# Shaping a minibinder for a bacterial transposase

How can a small protein grip a surface where oily side chains, exposed backbone and charged groups lie side by side? This site on a bacterial transposase poses that problem: nonpolar groups favor burial, while polar ones need a partner in exchange for the water they give up.

The target sequence is: MIDVYKPEIAELLVLVEKAYPKSLHTSTDFDEFSLHLKREMNESVSTSTLKRLWGYVGDTHLPRMQTLDVLARYIGHAGFKQFCAWLKTSTAYNSSFFSAHQISAKELEPGAEVEIGWSPNRYLRLRYQGNDLFEVEEARQSKLLEGDRFEAVSFLMGQPLFLPYVLRGGTRLSPFIAGRNGGLTLLNSLKHGR

The starting binder, 85 residues long, is: SEAMTRKIAKGTKMVHLILPHQPESVKRKVVKVAASKDDGESALSPIEYVKILVKVAQLFVDHKPTKASRDLLKHLKDVLAELQS

This is the structural model for those sequences.
Amino acid sequence: MIDVYKPEIAELLVLVEKAYPKSLHTSTDFDEFSLHLKREMNESVSTSTLKRLWGYVGDTHLPRMQTLDVLARYIGHAGFKQFCAWLKTSTAYNSSFFSAHQISAKELEPGAEVEIGWSPNRYLRLRYQGNDLFEVEEARQSKLLEGDRFEAVSFLMGQPLFLPYVLRGGTRLSPFIAGRNGGLTLLNSLKHGR
Amino acid sequence: SEAMTRKIAKGTKMVHLILPHQPESVKRKVVKVAASKDDGESALSPIEYVKILVKVAQLFVDHKPTKASRDLLKHLKDVLAELQS
């Protein structure tokens, strides 16, 4: 019996599967994923824990919050509680698995903030500058840095973000793609804009 | 190379305008085309980047050849040819 857990855990695991570029089916696959989490996040999640979560082996134990927090952070969220709150804001949770959620720049006023995240453990908080231009206000684990600016006309949950260039300190940098594996896994308009 | 940057940006904008209207089957293929086994994000050369966008535009045309999707594909192929010359 594998469905002891809340629907939120099921959604989390599907997002992780979409974001992880390799298979999650065999014991060896979960060994590799465990090492991936250690390498990318310095987090220890045992193979047996992962196999029980995915239903590979029978399980009478509830998952630890720490494990769920690690997986939520892997896909760019602050932790499992924040992931659940995000799901319950209606746009992602009530949509068929992230397929319809988007933010268009034309719907934003200058000063509005957007947050985006993708695997592994990447997060940006953005401030809209007008004219399809965004500035990175906060960055975690990304090659994009605070103060970077880029053009975007929209953000689409579950899709890569294609950036034709990045501006850093007056210098134009090479094109960039975020969310290459599984697309954006966090997309949210922030209520605290200005 | 300012002109080239604007051409690449134009193609990128068109991808982002067309993509939301695509069915999930096409959206899943876009994710696969853009995927990298080793990295969830990358800086890319203009050639590498535009090659990916050409593949994306081709997916749009293969699903439904519209004026917008055909114009995008032609534009990106022309940009790629210029980058490679």

Every structure here, like every gain, loss or tie in binding, is a computational estimate rather than a measurement.

The binder's first three helices surround a target patch that includes F162, P164 and I177. Its short strand and flanking loops run along the target's backbone from P175 to N181, near the positive side chains of R122, K143 and R180. Each variant is compared with the parent, meaning the best design so far.

## A43→S

Is the A43→S variant going to bind the target worse? No, it is predicted to bind about equally. A43, on the binder's strand, only grazes the target's S174, P175 and F176, and serine does the same. The added hydroxyl finds no steady partner, and the parent stays.

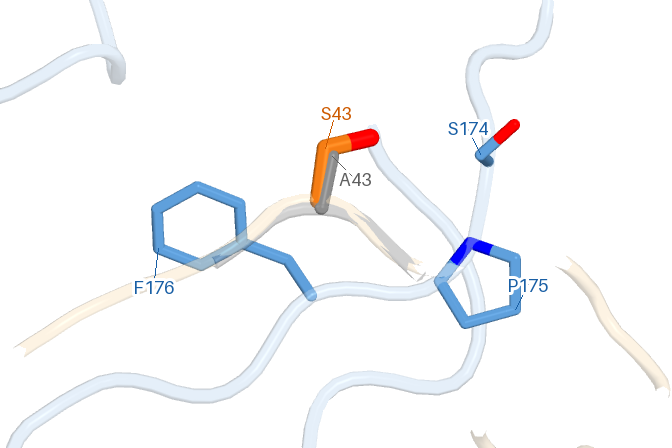
A43→S beside the target's S174, P175 and F176, with the old side chain gray, the new one orange and target residues blue. The close-ups each come from a single predicted structure, whose polar contacts are dashed; the text counts only contacts that most of the models share.

## S36→Y

If we introduce S36→Y, does binding go down? No, it holds steady in the model. Either residue in this binder loop rests against the target's R180 and hydrogen-bonds to N181 through its backbone, which needs no particular side chain. Elsewhere, the binder's H16 shifts its packing from the target's F162 toward A152. The tyrosine is not kept.

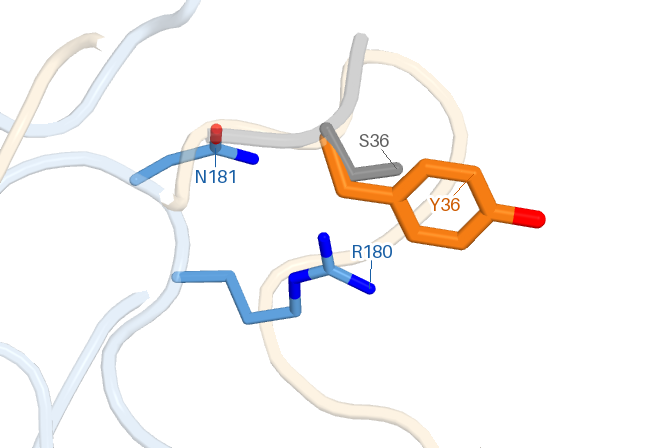
S36→Y with the target's R180 and N181.

## L53→I

How does L53→I stack up against the parent? Predicted binding is roughly level. In the binder's third helix, both isomers supply a nonpolar surface for the target's F162. The binder's Y49 loses its hydrogen bond to the backbone of target L163, at no evident net cost. Leucine stays.

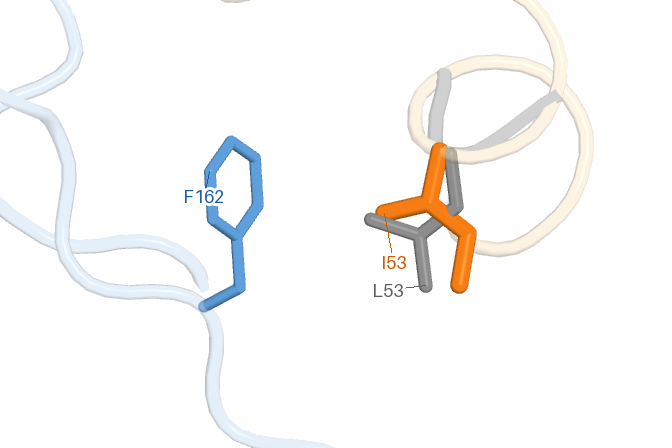
L53→I with the target's F162.

## E24→D

What is the expected affinity change for E24→D? None to speak of. E24, in the binder's second helix, has no steady target contact, and the shorter aspartate merely brushes the target's S99. The charge is conserved and little else is at stake, so the parent remains.

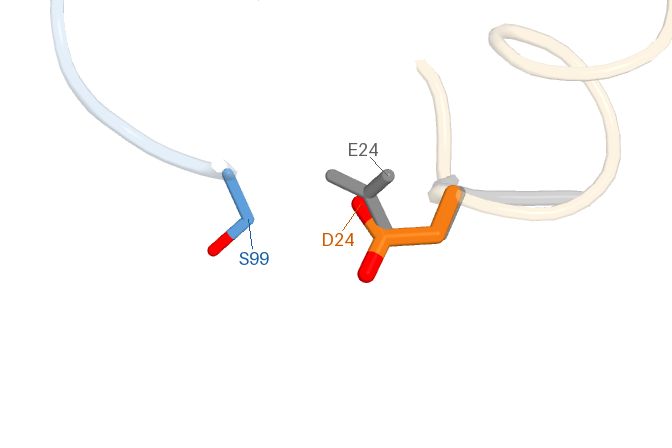
E24→D near the target's S99.

## E41→Q

Does E41→Q sacrifice binding strength? No, predicted strength is preserved. E41, on the binder's strand, forms a salt bridge with the target's R122, hydrogen-bonds to W118, S142 and the K143 backbone, and lies against F176.

Neutral glutamine gives up the bridge and the W118 and F176 contacts, but hydrogen-bonds to the backbone of Q141 and K143. The binder's D39 also loses its bridge to K143. Such exposed charge pairs may earn little more than it costs to take them out of water. Glutamate stays.

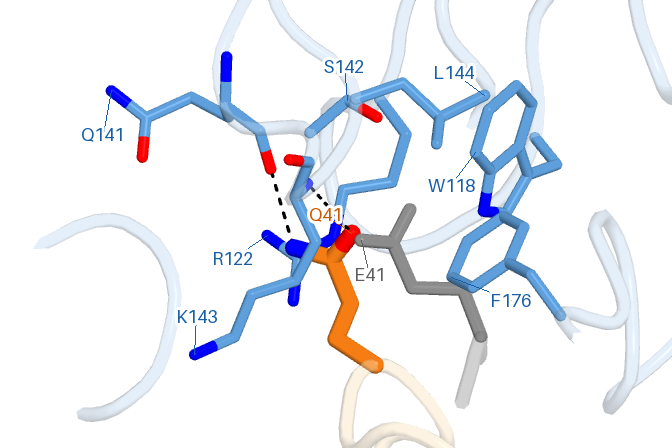
E41→Q among the target's W118, R122, Q141, S142, K143 and F176.

## K27→L/S42→W

Will K27→L/S42→W bind worse? No, the prediction is about equal. In the binder's second helix, leucine keeps the packing and backbone hydrogen bond that K27 makes with the target's Q159.

On the strand, S42 pairs with the backbone of target I177 and hydrogen-bonds to R180. Tryptophan instead lies against K143, L144, L173 and F176, while the binder's E41 takes over the I177 pairing. New packing may offset lost polar contacts, but the two changes cannot be judged separately. Neither is kept.

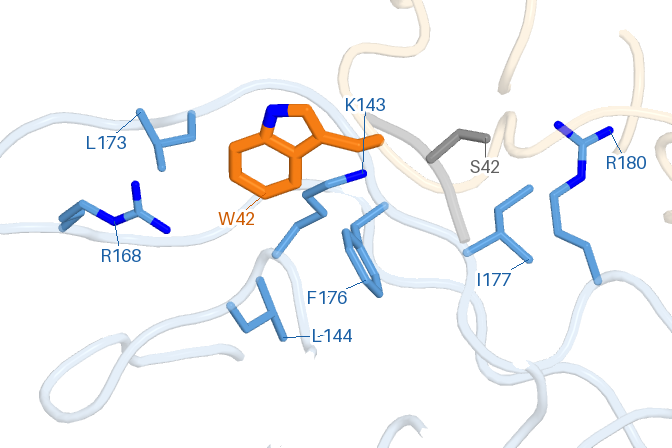
S42→W with surrounding target residues, including K143, L144, L173, F176, I177 and R180.

## E41→M

If we make E41→M, does binding drop? No, computed binding holds steady. Methionine abandons the glutamate's polar network and simply leans on the target's R122, and the binder's D39 again loses its bridge to K143. Together with the glutamine result, this suggests that position 41 can do without its charge, however well connected it looks. The parent stays.

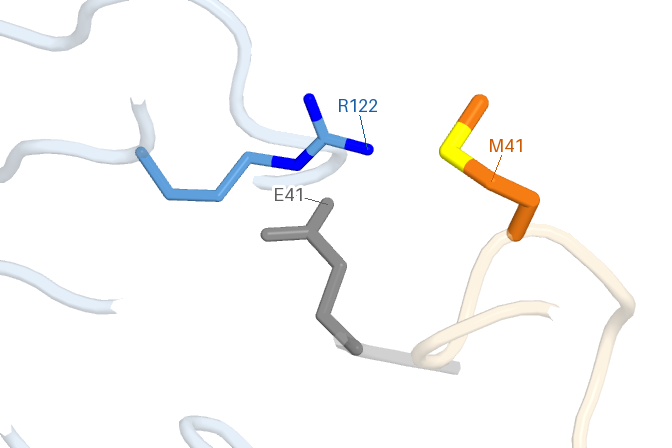
E41→M beside the target's R122, with the old binder laid onto the new pose.

## P20→A/H63→Y

How does P20→A/H63→Y compare with the parent? It comes out ahead in predicted binding. P20, in the binder's first helix, touches the target's Q102 and L156, while alanine touches only L156. Position 63, in the third helix, has no steady target contact with either side chain here, and the binder's H16 loses a backbone hydrogen bond to target S154.

These contacts do not explain the gain. Alanine generally suits a helix better than proline, but neither change is tested alone. Both pass into the new parent.

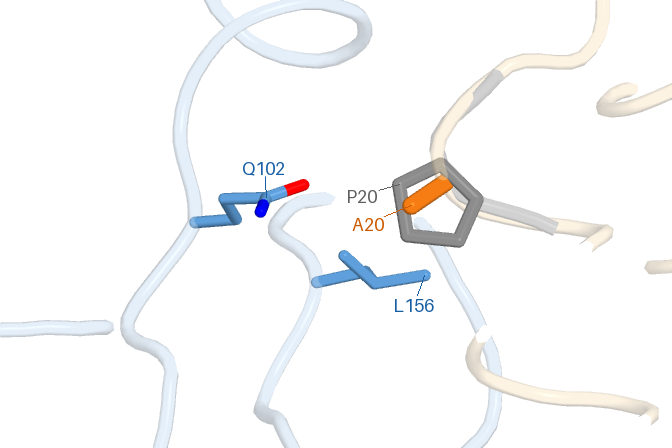
P20→A with the target's Q102 and L156.

## A9→K/E41→R

What affinity change should we expect from A9→K/E41→R? A predicted decrease. A9, in the binder's first helix, sits against the target's P164. Lysine keeps that contact, reaches Y165 and forms a salt bridge with E151, but the binder's neighboring T5, R6 and I8 each lose an interaction.

Arginine at 41 retains only a backbone hydrogen bond to the target's K143. Since neutral replacements are tolerated there, a positive charge near R122 and K143 is a plausible problem, though the disturbed helix could equally be responsible. Both changes are dropped.

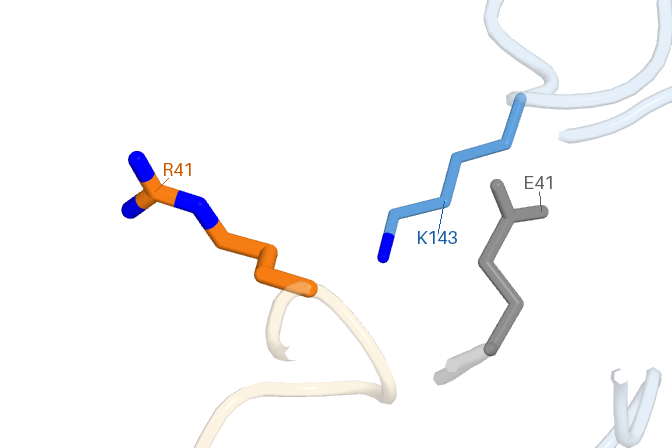
E41→R beside the target's K143, with the old binder laid onto the new pose.

## K27→N

Does K27→N cost binding strength? Yes, the model predicts weaker binding. Asparagine keeps the same packing and backbone hydrogen bond with the target's Q159, so the contacts offer no explanation. Lysine and leucine, the latter tolerated alongside S42→W, both favor helices more than asparagine does, which may matter in the binder's second helix. Lysine stays.

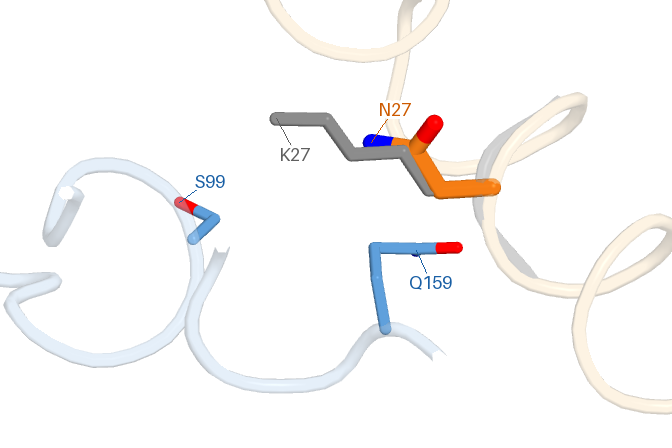
K27→N with the target's S99 and Q159.

## Y49→F

Is Y49→F going to bind worse? No, it is predicted to bind better. From the binder's third helix, Y49 nestles among the target's F162, L163, P164, P175 and I177, hydrogen-bonding to the L163 backbone. Phenylalanine keeps all that packing without the hydrogen bond, while the binder's R6 loses its bridge to target E151.

In so oily a pocket, burying the hydroxyl probably costs more than its bond repays. This variant becomes the parent.

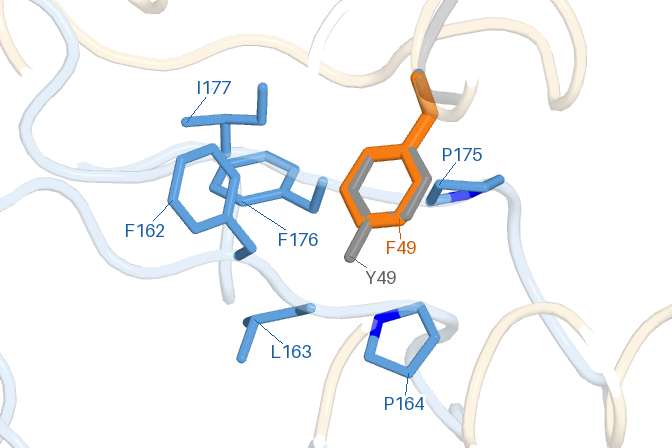
Y49→F among the target's F162, L163, P164, P175, F176 and I177, with the old binder laid onto the new pose.

## P65→I

If we introduce P65→I, does binding fall? No, it is expected to hold steady. The position lies in the loop after the binder's third helix, where neither residue makes steady contact with the target. Isoleucine's nonpolar surface gains no partner there, and proline remains.

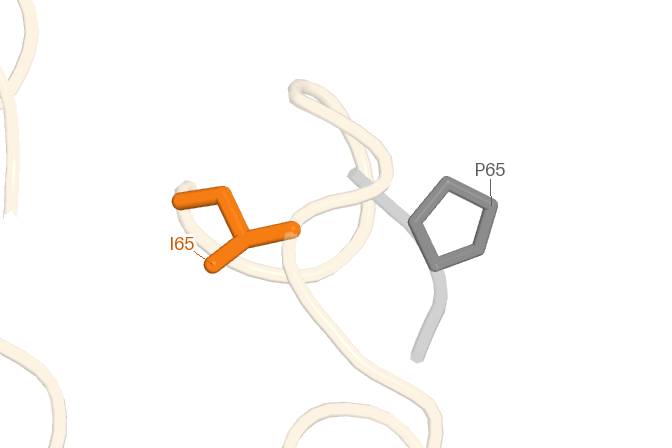
P65→I, with the old binder laid onto the new pose and no target residue close enough to draw.

## L44→R/R70→K

Where does L44→R/R70→K stand against the parent? Far behind in predicted binding. L44, just after the binder's strand, pairs with the backbone of target P175 and covers I177. Arginine keeps the pairing but loses the packing and brings its charge close to the target's R180. The binder's I52 also loses contact with I177.

Position 70, in the fourth helix, stays positive and makes no steady target contact. Repulsion and lost packing at 44 are therefore the likelier cause, although that change is not isolated. Neither is carried forward.

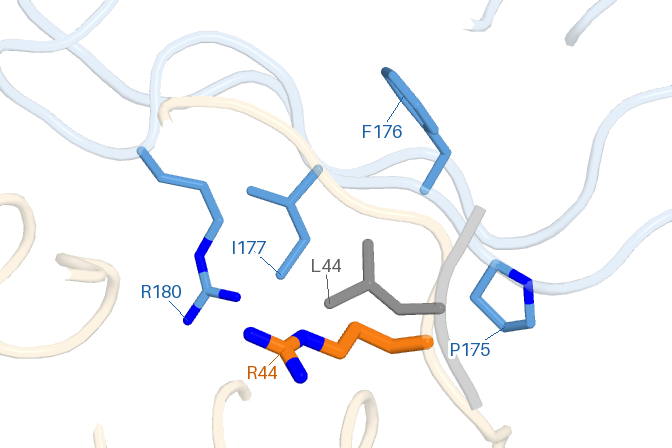
L44→R with the target's P175, F176, I177 and R180.

## D39→I

What is the expected affinity change for D39→I? A large decrease. In this parent, the binder's loop residue D39 forms salt bridges with the target's R122 and K143. Isoleucine loses them, keeping only the backbone hydrogen bond to N181.

A nonpolar group seems poorly suited to these positive neighbors. Yet the K143 bridge disappears harmlessly in E41→Q and E41→M, so the aspartate's overall charge, or its influence on loop shape, may matter more than that one pairing. Aspartate stays.

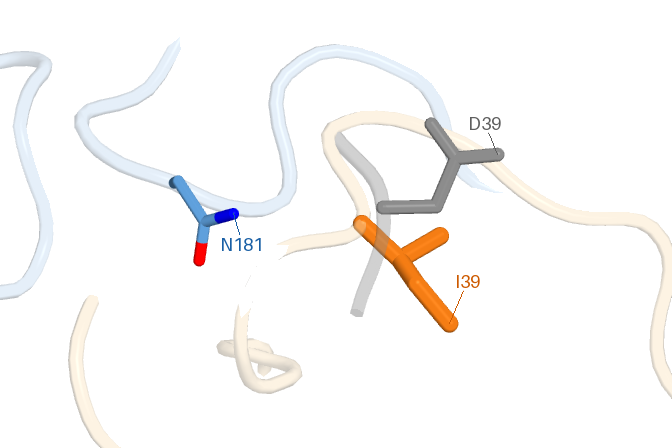
D39→I beside the target's N181, with the old binder laid onto the new pose.

## G40→N

Does G40→N give up binding strength? No, it is preserved in the prediction. The binder's loop residue G40 pairs with the backbone of target G179 and R180. Asparagine retains this, packs against W118 and adds hydrogen bonds to S119, R180 and N181, while the binder's T5 loses its bond to target R172. The new bonds may largely replace ones to water. Glycine is retained.

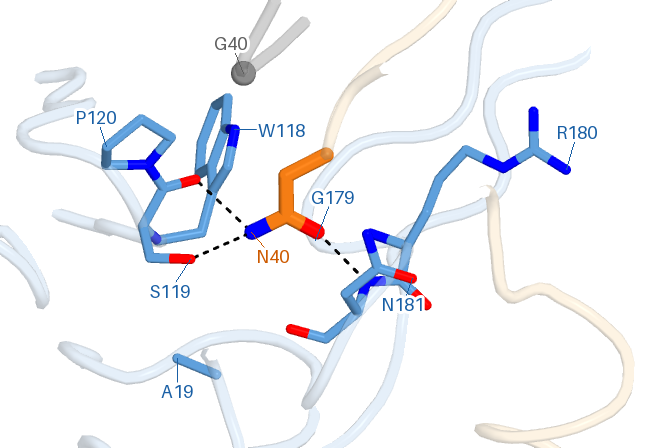
G40→N with nearby target residues, including W118, S119, G179, R180 and N181.

## A34→T

Will the A34→T variant bind worse? Yes, it is predicted to. A34, in the binder's second helix, fits against the target's P160 and F162 and makes a backbone hydrogen bond to R180. Threonine keeps these and also presses on I177 and R180. The added contacts may reflect crowding, and a branched, polar side chain is probably a poor match for this helical, largely nonpolar spot. Alanine stays.

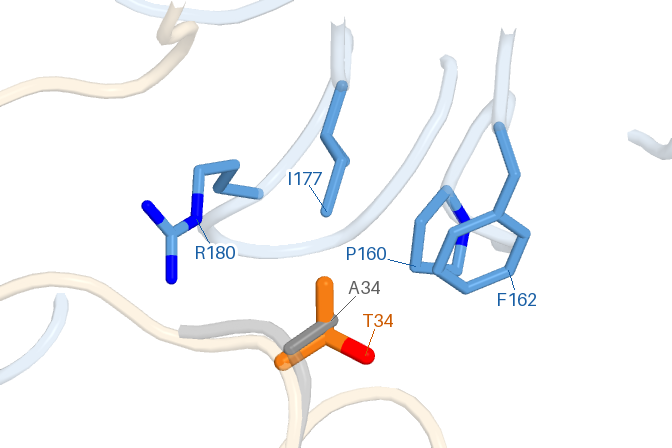
A34→T with the target's P160, F162, I177 and R180.

## The resulting design

The best design overall carries P20→A/Y49→F/H63→Y. Its predicted binding is far better than that of the start, and its interface is modelled with confidence. In this model the binder's Y63 does touch the target's V14, although its share of the gain remains unknown.

Its sequence is: SEAMTRKIAKGTKMVHLILAHQPESVKRKVVKVAASKDDGESALSPIEFVKILVKVAQLFVDYKPTKASRDLLKHLKDVLAELQS

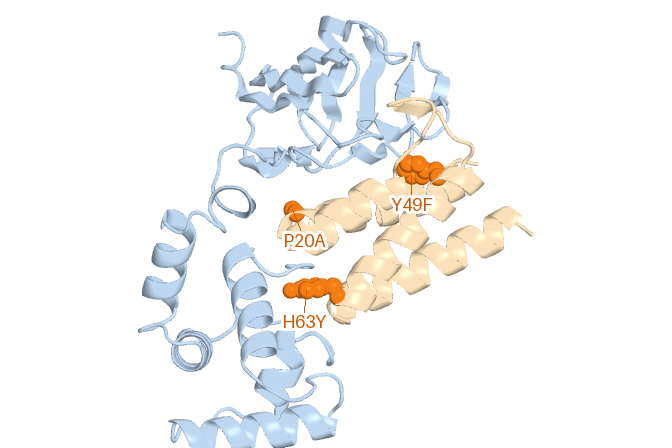
The whole final complex, with the target pale blue, the binder pale orange and the side chains that differ from the start shown as orange spheres.

## What this target wants

The predictions favor a nonpolar core over the target's F162, P164, P175 and I177. On the binder, that means phenylalanine over tyrosine at 49, leucine at 44, leucine or isoleucine at 53, and a small alanine at 34. The first helix adds packing through I8, A9, T12, V15 and H16, and alanine at 20 with tyrosine at 63 is favored as a pair.

At the polar edge, the predictions favor aspartate at 39, facing the target's R122 and K143, alongside backbone pairing through binder positions 40, 42 and 44. Positions 24, 36, 40, 43 and 65 tolerate the replacements tried, as does 41 when the replacement is neutral.

They disfavor isoleucine at 39, threonine at 34 and asparagine at 27. Arginine at 41 or 44, near the target's own positive charges, also looks best avoided, though each appears only alongside another change. Throughout, matching the local chemistry counts for more in these predictions than adding contacts.